# Editing a nanobody against a Treponema sulfatase-modifying factor protein

## The starting design and how it sits

The starting design is a nanobody (VHH) modelled against a sulfatase-modifying factor protein from Treponema. The target sequence may cover just one domain of that protein.

Target: MTRQKLASSADVVSIGVDSKYKLVAIPGSKYRMGATQVTQHLYKKVMGENPSSFGWGITGNRPVENLSWFDAVYFCNKLSMIEGLTPAYSVDGKTAPAFWGYTPHHGEGIASCVECNFSANGYRLPTNDEWEEAADGGESYTYSGSDKLDEVGWYRDNSKNETHPVAQKKPNGYGLYDMSGNVWEWVWDTHPSDPALRFGRGGSYCYYDETCRVADRGISAASKQDKRYGFRLLRPF

Starting nanobody: QLQLVESGGGLVQAGGSMRLSCAASRNVDNYYVGWHRQAPGKQRELVAKIFDDSTDYADSVKGRFTISRDNTKNTVYLQMNSLKVEDTAVYYCAAGPNDYYWKYWGQGTQVTVSS

The two are predicted to dock like this:
Amino acid sequence: MTRQKLASSADVVSIGVDSKYKLVAIPGSKYRMGATQVTQHLYKKVMGENPSSFGWGITGNRPVENLSWFDAVYFCNKLSMIEGLTPAYSVDGKTAPAFWGYTPHHGEGIASCVECNFSANGYRLPTNDEWEEAADGGESYTYSGSDKLDEVGWYRDNSKNETHPVAQKKPNGYGLYDMSGNVWEWVWDTHPSDPALRFGRGGSYCYYDETCRVADRGISAASKQDKRYGFRLLRPF
Amino acid sequence: QLQLVESGGGLVQAGGSMRLSCAASRNVDNYYVGWHRQAPGKQRELVAKIFDDSTDYADSVKGRFTISRDNTKNTVYLQMNSLKVEDTAVYYCAAGPNDYYWKYWGQGTQVTVSS
């Protein structure tokens, strides 16, 4: 069947909690990446609240934002538990995030180290390298999916200073949306000089084009809730 | 590219005042903008920063220096009052999406405070 020799983007699965959220197998790798940033709808289903500064709209399909790095890892473990997967993160040996002594969206961090079990099959944030591999899309453009940011991303010059619903621009070669622009995406990695800092990738709706380059790296305090930061999910095979 | 150009430096007597200007080539209203200084033989240090309408100052200049901005002119100012010899330094304007990594830097302007 020569008509089916093309790499199928149908290696796309939905998550059980929200059938609209898609995970895409990354060619040559052992993980799936969220096709979009986590939406306000998905975040509210898992966490019971929506911290975002920008409005819900009709379906809650803008990215979730105004959340800390700690909120994102809390989300990942909670979603893993709902779906019966082994959670990736632990604090003081505890994987159930209700026992971390942490209340999401209150502007505080977790004093203890967050540890990641990369052998777990549950949801987690990508690493810098995983994010970059997925964002490259097998295409090696300046932005994820194009050398022209206007085709693929929401940034200062076209966003009217706000987030937009996910997946309204052109995807990259792997079928991933919005990896350039819209919101910064929290990733796992700490800054080597300061463990309180975590990297963000992709730029956001309120910055100029150079921050949206695939290679560019932002940084922020892990405890900071910021309307410019959201995240997307990775799930290992 | 965002470019930053400082002006207003020079020689001033101790106790005097001086205003530095940082002209940005593009709007910086979503960026942190900060004034840093480097005295001879010392490391560069942040002395004042502004984001939105929030300002913050190093203890050594608090009460004497005021950072402000005029977004209609894409310009950030540092008003320096009650200057001390210890304020002698090259002053740099910097901007970035956060206040940990300052992505854009001016070339600096010399401030010399004579006793």
């Amino acid at each position: 069947m020569t008509r089916q020799k093309l790499a199928s983007s149908a290696d796309v699965v939905s998550i059980g909690v929200d059938s609209k959220y898609k995970l895409v197998a990354i060619p040559g790798s052992k993980y799936r990446m969220g096709a979009t940033q986590v939406t306000q709808h998905l975040y509210k289903k898992v966490m019971g609240e929506n911290p975002s500064s920008f409005g819900w709209g009709i379906t809650g399909n803008r990215p979730v934002e105004n959340l800390s790095w700690f909120d994102a890892v809390y989300f990942c473990n909670k979603l893993s538990m709902i779906e019966g997967l082994t959670p990736a993160y632990s604090v003081d040996g505890k994987t159930a995030p209700a026992f971390w002594g942490y209340t999401p969206h209150h502007g505080e961090g977790i004093a203890s180290c967050v540890e990641c079990n990369f052998s777990a099959n549950g949801y987690r944030l990508p690493t810098n390298d995983e994010w970059e591999e997925a964002a490259d899309g097998g295409e090696s453009y300046t932005y994820s999916g194009s050398d022209k940011l206007d085709e693929v991303g929401w940034y200062r010059d076209n966003s009217k200073n706000e987030t937009h619903p996910v997946a309204q621009k052109k995807p990259n070669g792997y079928g991933l949306y919005d990896m350039s622009g819209n919101v910064w995406e929290w990733v796992w990695d700490t800054h080597p000089s300061d463990p309180a800092l975590r990297f963000g990738r992709g730029g956001s709706y309120c910055y100029y084009d150079e921050t949206c380059r695939v290679a560019d790296r932002g940084i922020s305090a892990a405890s900071k809730q910021d309307k410019r930061y959201g995240f997307r999910l990775l799930r290992p095979f | 590219q965002l470019q930053l150009v400082e002006s207003g430096g020079g020689l001033v007597q101790a106790g005097g005042s001086m205003r530095l200007s940082c002209a940005a080539s593009r709007n910086v209203d979503n960026y942190y903008v900060g004034w840093h200084r480097q005295a001879p033989g010392k490391q560069r240090e942040l002395v004042a920063k502004i984001f939105d309408d929030s300002t913050d100052y190093a203890d050594s200049v608090k009460g004497r220096f005021t950072i402000s901005r005029d977004n209609t002119k894409n310009t950030v100012y540092l008003q320096m009052n009650s200057l001390k010899v210890e304020d002698t330094a090259v002053y740099y304007c910097a901007a970035g999406p956060n206040d940990y990594y300052w992505k854009y830097w001016g070339q600096g302007t010399q401030v010399t405070v004579s006793s």

Every structure and binding outcome here is a computer prediction, with nothing measured at the bench. Residues are numbered sequentially along each chain, not by an antibody scheme.

The nanobody docks mainly through two loops, CDR1 and CDR3. In CDR1, N30 and Y31 lie against the target loop carrying C206, Y207 and Y208, while R26 forms a salt bridge with target D157 and N27 hydrogen-bonds to target R156. In CDR3, P97 rests on target Y207, and N98, Y100 and Y101 cover the target patch of H191, L197 and I219. Binder K103 pairs with target D216, and binder Q1 and Y104 hydrogen-bond to target E210.

Each round edits the nanobody, starting from the best design so far, and is compared with that design.

## Round 1: R26Y, N98M and Y100M

Together, R26Y, N98M and Y100M give a poorer predicted binder and are dropped. Tyrosine cannot replace arginine's salt bridge to target D157, and the methionines remove an amide bonded to the target I219 backbone and a ring resting on target L197. The new pose is uncertain, so the cause cannot be pinned down.

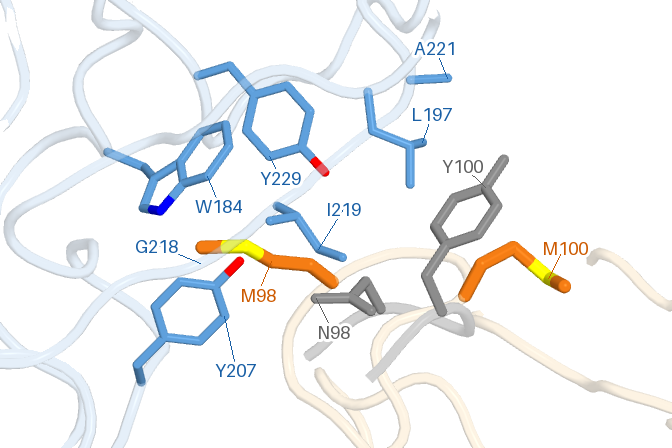
N98M and Y100M, with old side chains in gray, new ones in orange, and target residues including L197 and I219 in blue. In every panel, a dashed line is a polar contact in that particular model; the text goes by what most predictions agree on, which may be fewer bonds.

## Round 2: N30Y, F51I and Y100W

With N30Y, F51I and Y100W, the nanobody is a far poorer predicted binder. Beforehand, binder N30 hydrogen-bonds to target C206 and Y207, F51 in CDR2 only grazes target R228, and Y100 leans on target L197. N30 seems to have the most to lose, but the replacements cannot be placed reliably, and none is kept.

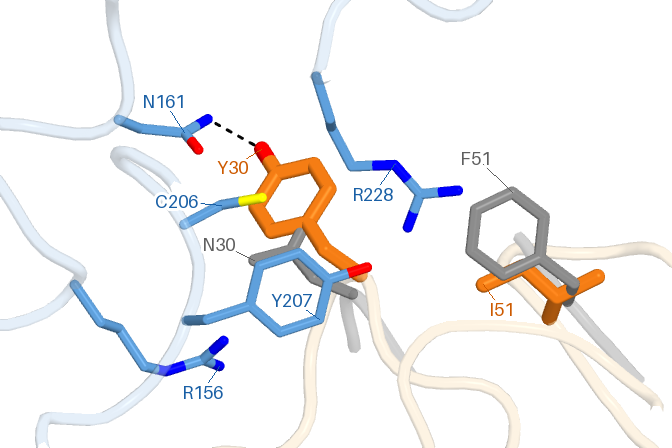
N30Y and F51I beside target R156, N161, C206, Y207 and R228.

## Round 3: P97V

P97V alone makes a poorer predicted binder. The proline sits against target Y207, and its backbone hydrogen-bonds to target Y207 and R228. Valine is also small and nonpolar but lacks the ring that restrains the backbone, which may unsettle the loop. No dependable pose is available to check this, and proline stays.

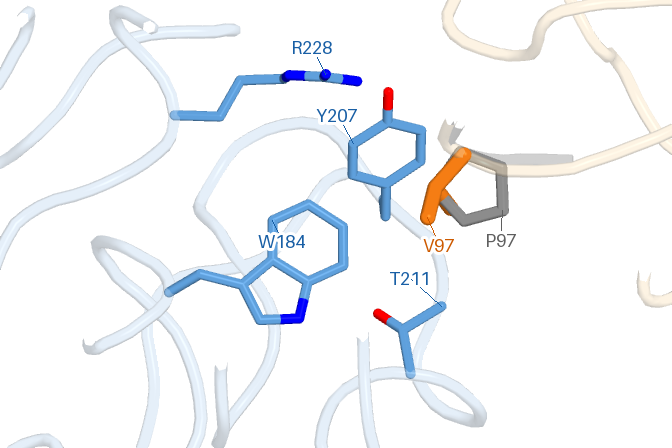
P97V among target W184, Y207, T211 and R228.

## Round 4: N30Y

On its own, N30Y yields a poorer predicted binder and is discarded. Asparagine fits against target C206 and hydrogen-bonds to its backbone, a job that suits a short polar side chain. Tyrosine is probably too bulky, although its placement is unresolved. The larger loss in round 2 suggests that F51I, Y100W or both add a further cost.

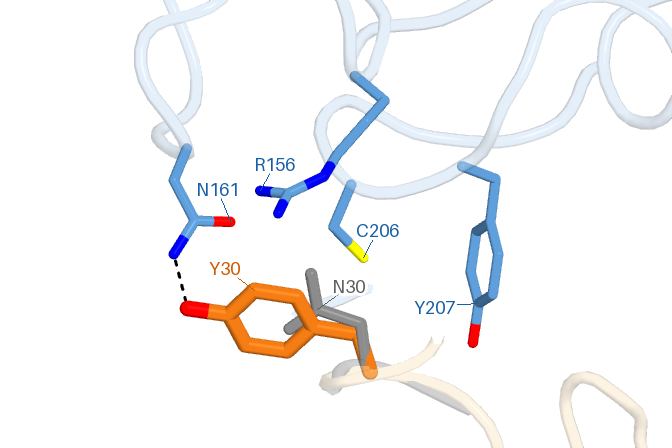
N30Y with target R156, N161, C206 and Y207.

## Round 5: N98Y and Y100W

Pairing N98Y with Y100W produces a far poorer predicted binder, so the starting design stands. The edits enlarge the residues that meet the target I219 backbone and target L197. Crowding is plausible, but the model does not settle on an arrangement that would show it.

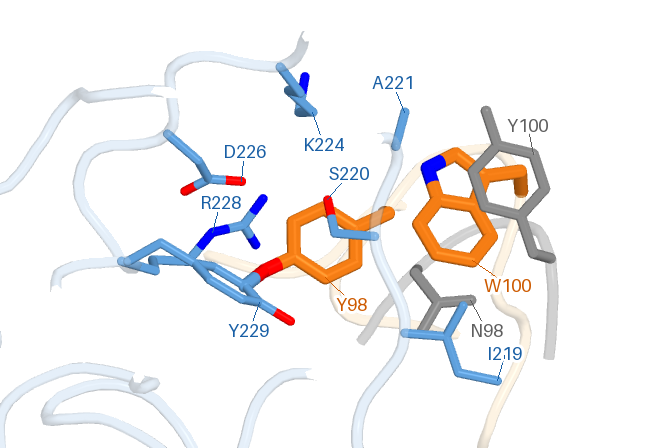
N98Y and Y100W near target I219, S220, A221, K224 and R228.

## Round 6: Y31W and N98E

The Y31W and N98E variant is a far poorer predicted binder and is set aside. Binder Y31 lies against target Y207 and Y208 and hydrogen-bonds to the Y208 backbone. Tryptophan changes the ring shape and drops the hydroxyl, while glutamate adds length and charge where N98 meets target I219. Either could matter, as the new contacts are unclear.

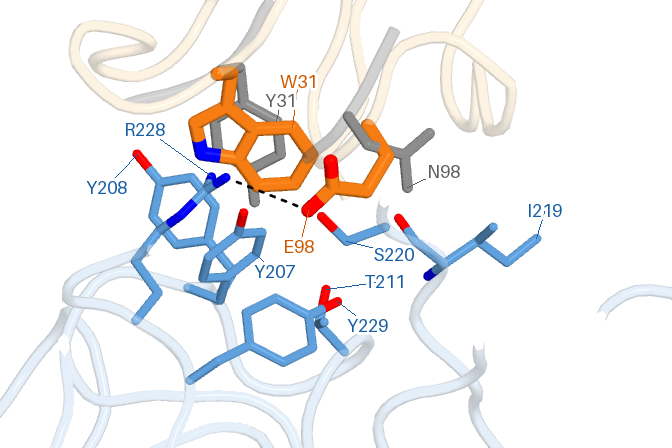
Y31W and N98E with target Y207, Y208, I219 and R228.

## Round 7: P97T

P97T gives a better predicted binder and becomes the best design so far. Threonine keeps the packing on target Y207 and the backbone hydrogen bond to target R228, and it also reaches target W184. The backbone bond to Y207 disappears, as does the salt bridge from binder R26 to target D157.

The added packing may outweigh those losses. Yet similarly shaped valine fares poorly in round 3, so shape alone is not the explanation. Threonine's polar hydroxyl may help, though it shows no hydrogen bond to the target.

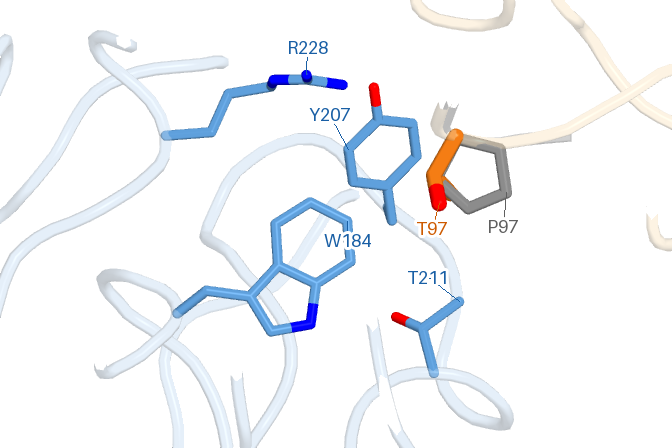
P97T among target W184, Y207, T211 and R228.

## Round 8: Y32N

Y32N leaves an about equally good predicted binder and is not carried forward. In the best design so far, Y32 hydrogen-bonds to target K224, whereas the shorter asparagine makes no lasting contact. Binder N30 also loses its packing on target Y207, but R26 regains target D157, so the changes may offset each other.

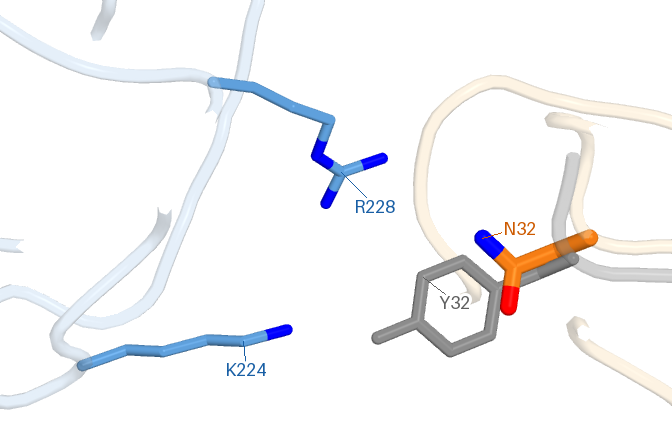
Y32N beside target K224 and R228.

## Round 9: N98W

N98W by itself makes a far poorer predicted binder, and asparagine is retained. A large indole replaces the small amide that hydrogen-bonds to the target I219 backbone. Its position is uncertain, but this isolated edit suggests little room for bulk, in line with the earlier combinations containing methionine, tyrosine or glutamate here.

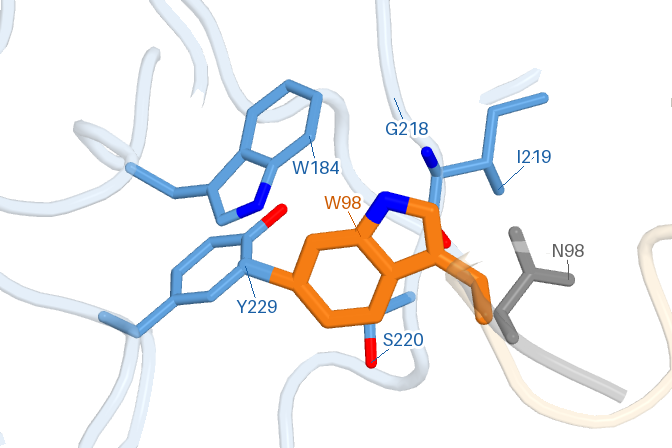
N98W near target W184, G218, I219, S220 and Y229.

## Round 10: Y31W and Y32F

Combining Y31W and Y32F results in a far poorer predicted binder, and neither is kept. The original tyrosines meet target Y207 and Y208, and target K224, respectively; the variant has no trustworthy pose. Since round 8 tolerates losing the K224 bond, suspicion falls on Y31W, though it is not tested alone.

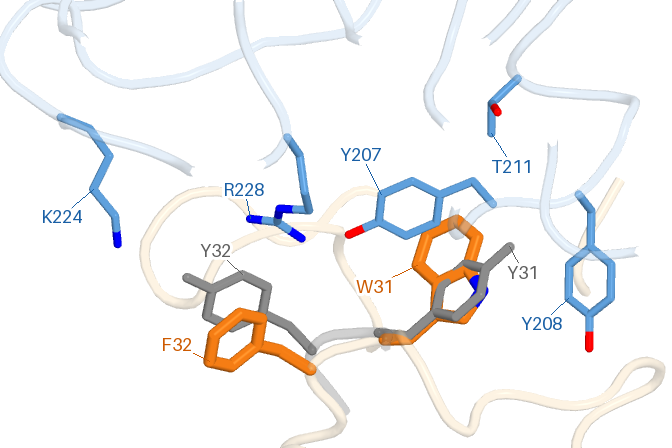
Y31W and Y32F with target Y207, Y208, T211, K224 and R228.

## Round 11: Y31F and Y100P

Y31F with Y100P is a far poorer predicted binder, so both tyrosines stay. Phenylalanine retains a ring for target Y207 and Y208 but lacks the hydroxyl. Proline removes the aromatic side chain lying on target L197 and A221 and may bend CDR3. Without a clear structure, these effects cannot be separated.

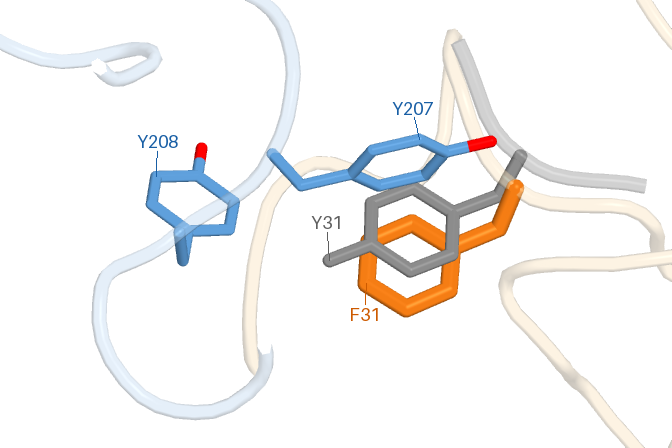
Y31F beside target Y207 and Y208.

## Round 12: N30F, T97V and Y101P

N30F, T97V and Y101P together make a far poorer predicted binder and are rejected. They replace N30, which now also hydrogen-bonds to target N161, the threonine against target W184 and Y207, and the ring on target I219. The resulting geometry is unknown, but rounds 3 and 4 already argue against valine at 97 and an aromatic at 30.

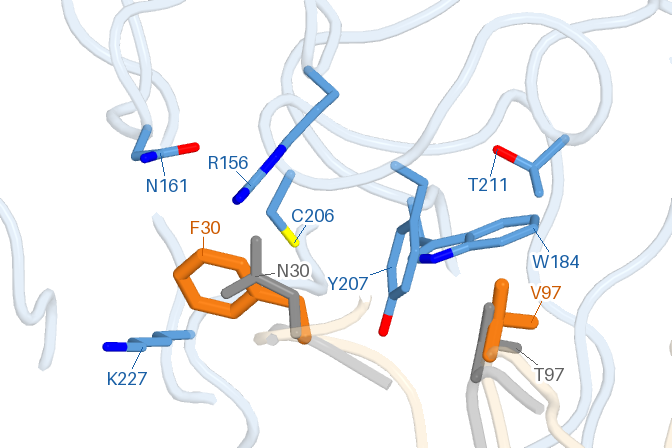
N30F and T97V near target N161, W184, C206 and Y207.

## Round 13: N27I

The N27I variant is a comparable predicted binder, and the best design so far is unchanged. Isoleucine loses the hydrogen bond to target R156 but keeps the backbone bond to target Y208, which needs no particular side chain. The neutral bond to R156 therefore appears to contribute little.

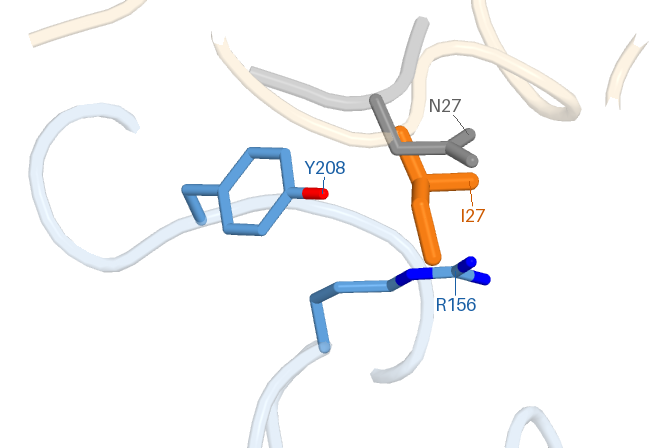
N27I with target R156 and Y208.

## Round 14: Y31P and Y101E

Y31P plus Y101E gives a far poorer predicted binder and goes no further. Both edits remove aromatic packing, on target Y207 and Y208 and on target I219 respectively, and proline may also distort CDR1. The modelled pose is too doubtful to apportion the loss.

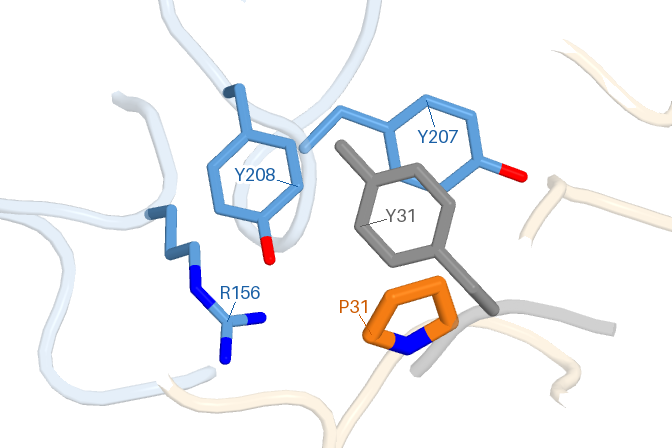
Y31P beside target R156, Y207 and Y208.

## Round 15: N27E, D52Y and N98D

With N27E, D52Y and N98D, the design is a better predicted binder, and all three carry forward. Binder E27 keeps the backbone bond to target Y208 while packing against target R156 and forming a salt bridge with it. Y52 just brushes target K227, where D52 has no stable contact. D98 packs against target I219 instead of bonding to its backbone.

Elsewhere, binder R26 trades a salt bridge with target D209 for one with D157, and binder Y101 regains a hydrogen bond to target H191. The charge pairing at R156 is an appealing explanation, but no variant isolates it.

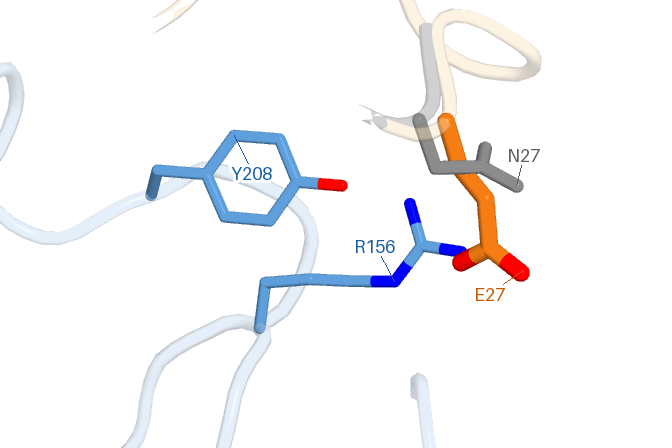
N27E with target R156 and Y208.

## Round 16: D98N and Y101E

D98N and Y101E yield a better predicted binder, and both are kept. The restored N98 packs on target I219, as aspartate does. E101 gives up tyrosine's packing on target H191 but keeps the hydrogen bond to it and the contact with I219, and adds a salt bridge to target R217.

That bridge may drive the gain, and a neutral residue at 98 may avoid repulsion within CDR3, but the edits are not separated. The result also points to Y31P as the likelier problem in round 14.

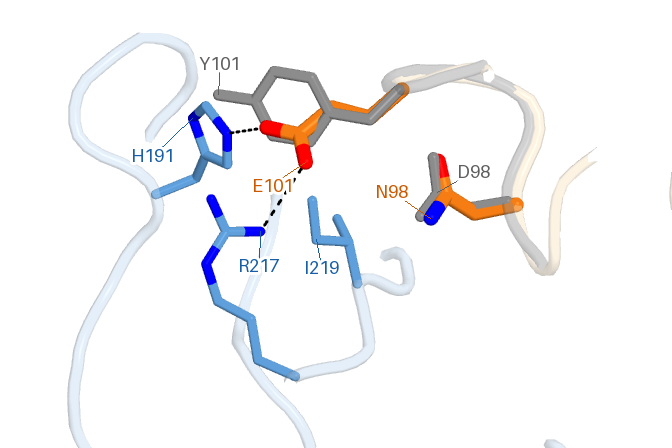
Y101E and D98N near target H191, R217 and I219.

## The resulting design: N27E, D52Y, P97T and Y101E

The round 16 design is the best overall. It is a far better predicted binder than the start, although confidence in its modelled interface is only moderate.

Final nanobody: QLQLVESGGGLVQAGGSMRLSCAASREVDNYYVGWHRQAPGKQRELVAKIFYDSTDYADSVKGRFTISRDNTKNTVYLQMNSLKVEDTAVYYCAAGTNDYEWKYWGQGTQVTVSS

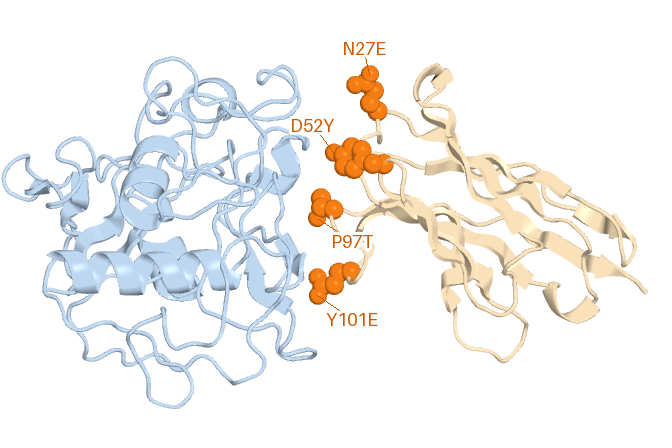
The whole final complex, with the target in pale blue, the binder in pale orange and side chains that differ from the start as orange spheres.

## What this target wants from a binder

The predictions favor a close fit around target C206, Y207 and Y208. On the binder, that means a short hydrogen-bonding asparagine at 30, tyrosine at 31, and threonine at 97, which also reaches target W184. Beside target I219 they favor a compact asparagine or aspartate at 98, with tyrosine retained at 100 against target H191 and L197.

Around this core, they favor complementary charges: binder E27 and D29 with target R156, binder E101 with target R217, binder R26 with target D157, and binder K103 with target D216. Positions 27 and 32 each tolerate losing a side-chain hydrogen bond.

The predictions disfavor large aromatics at 30 and 98 and valine at 97. Every variant replacing Y31 or Y100, or introducing proline into CDR1 or CDR3, is also a poorer predicted binder, so these changes look best avoided, although that evidence comes only from combined edits.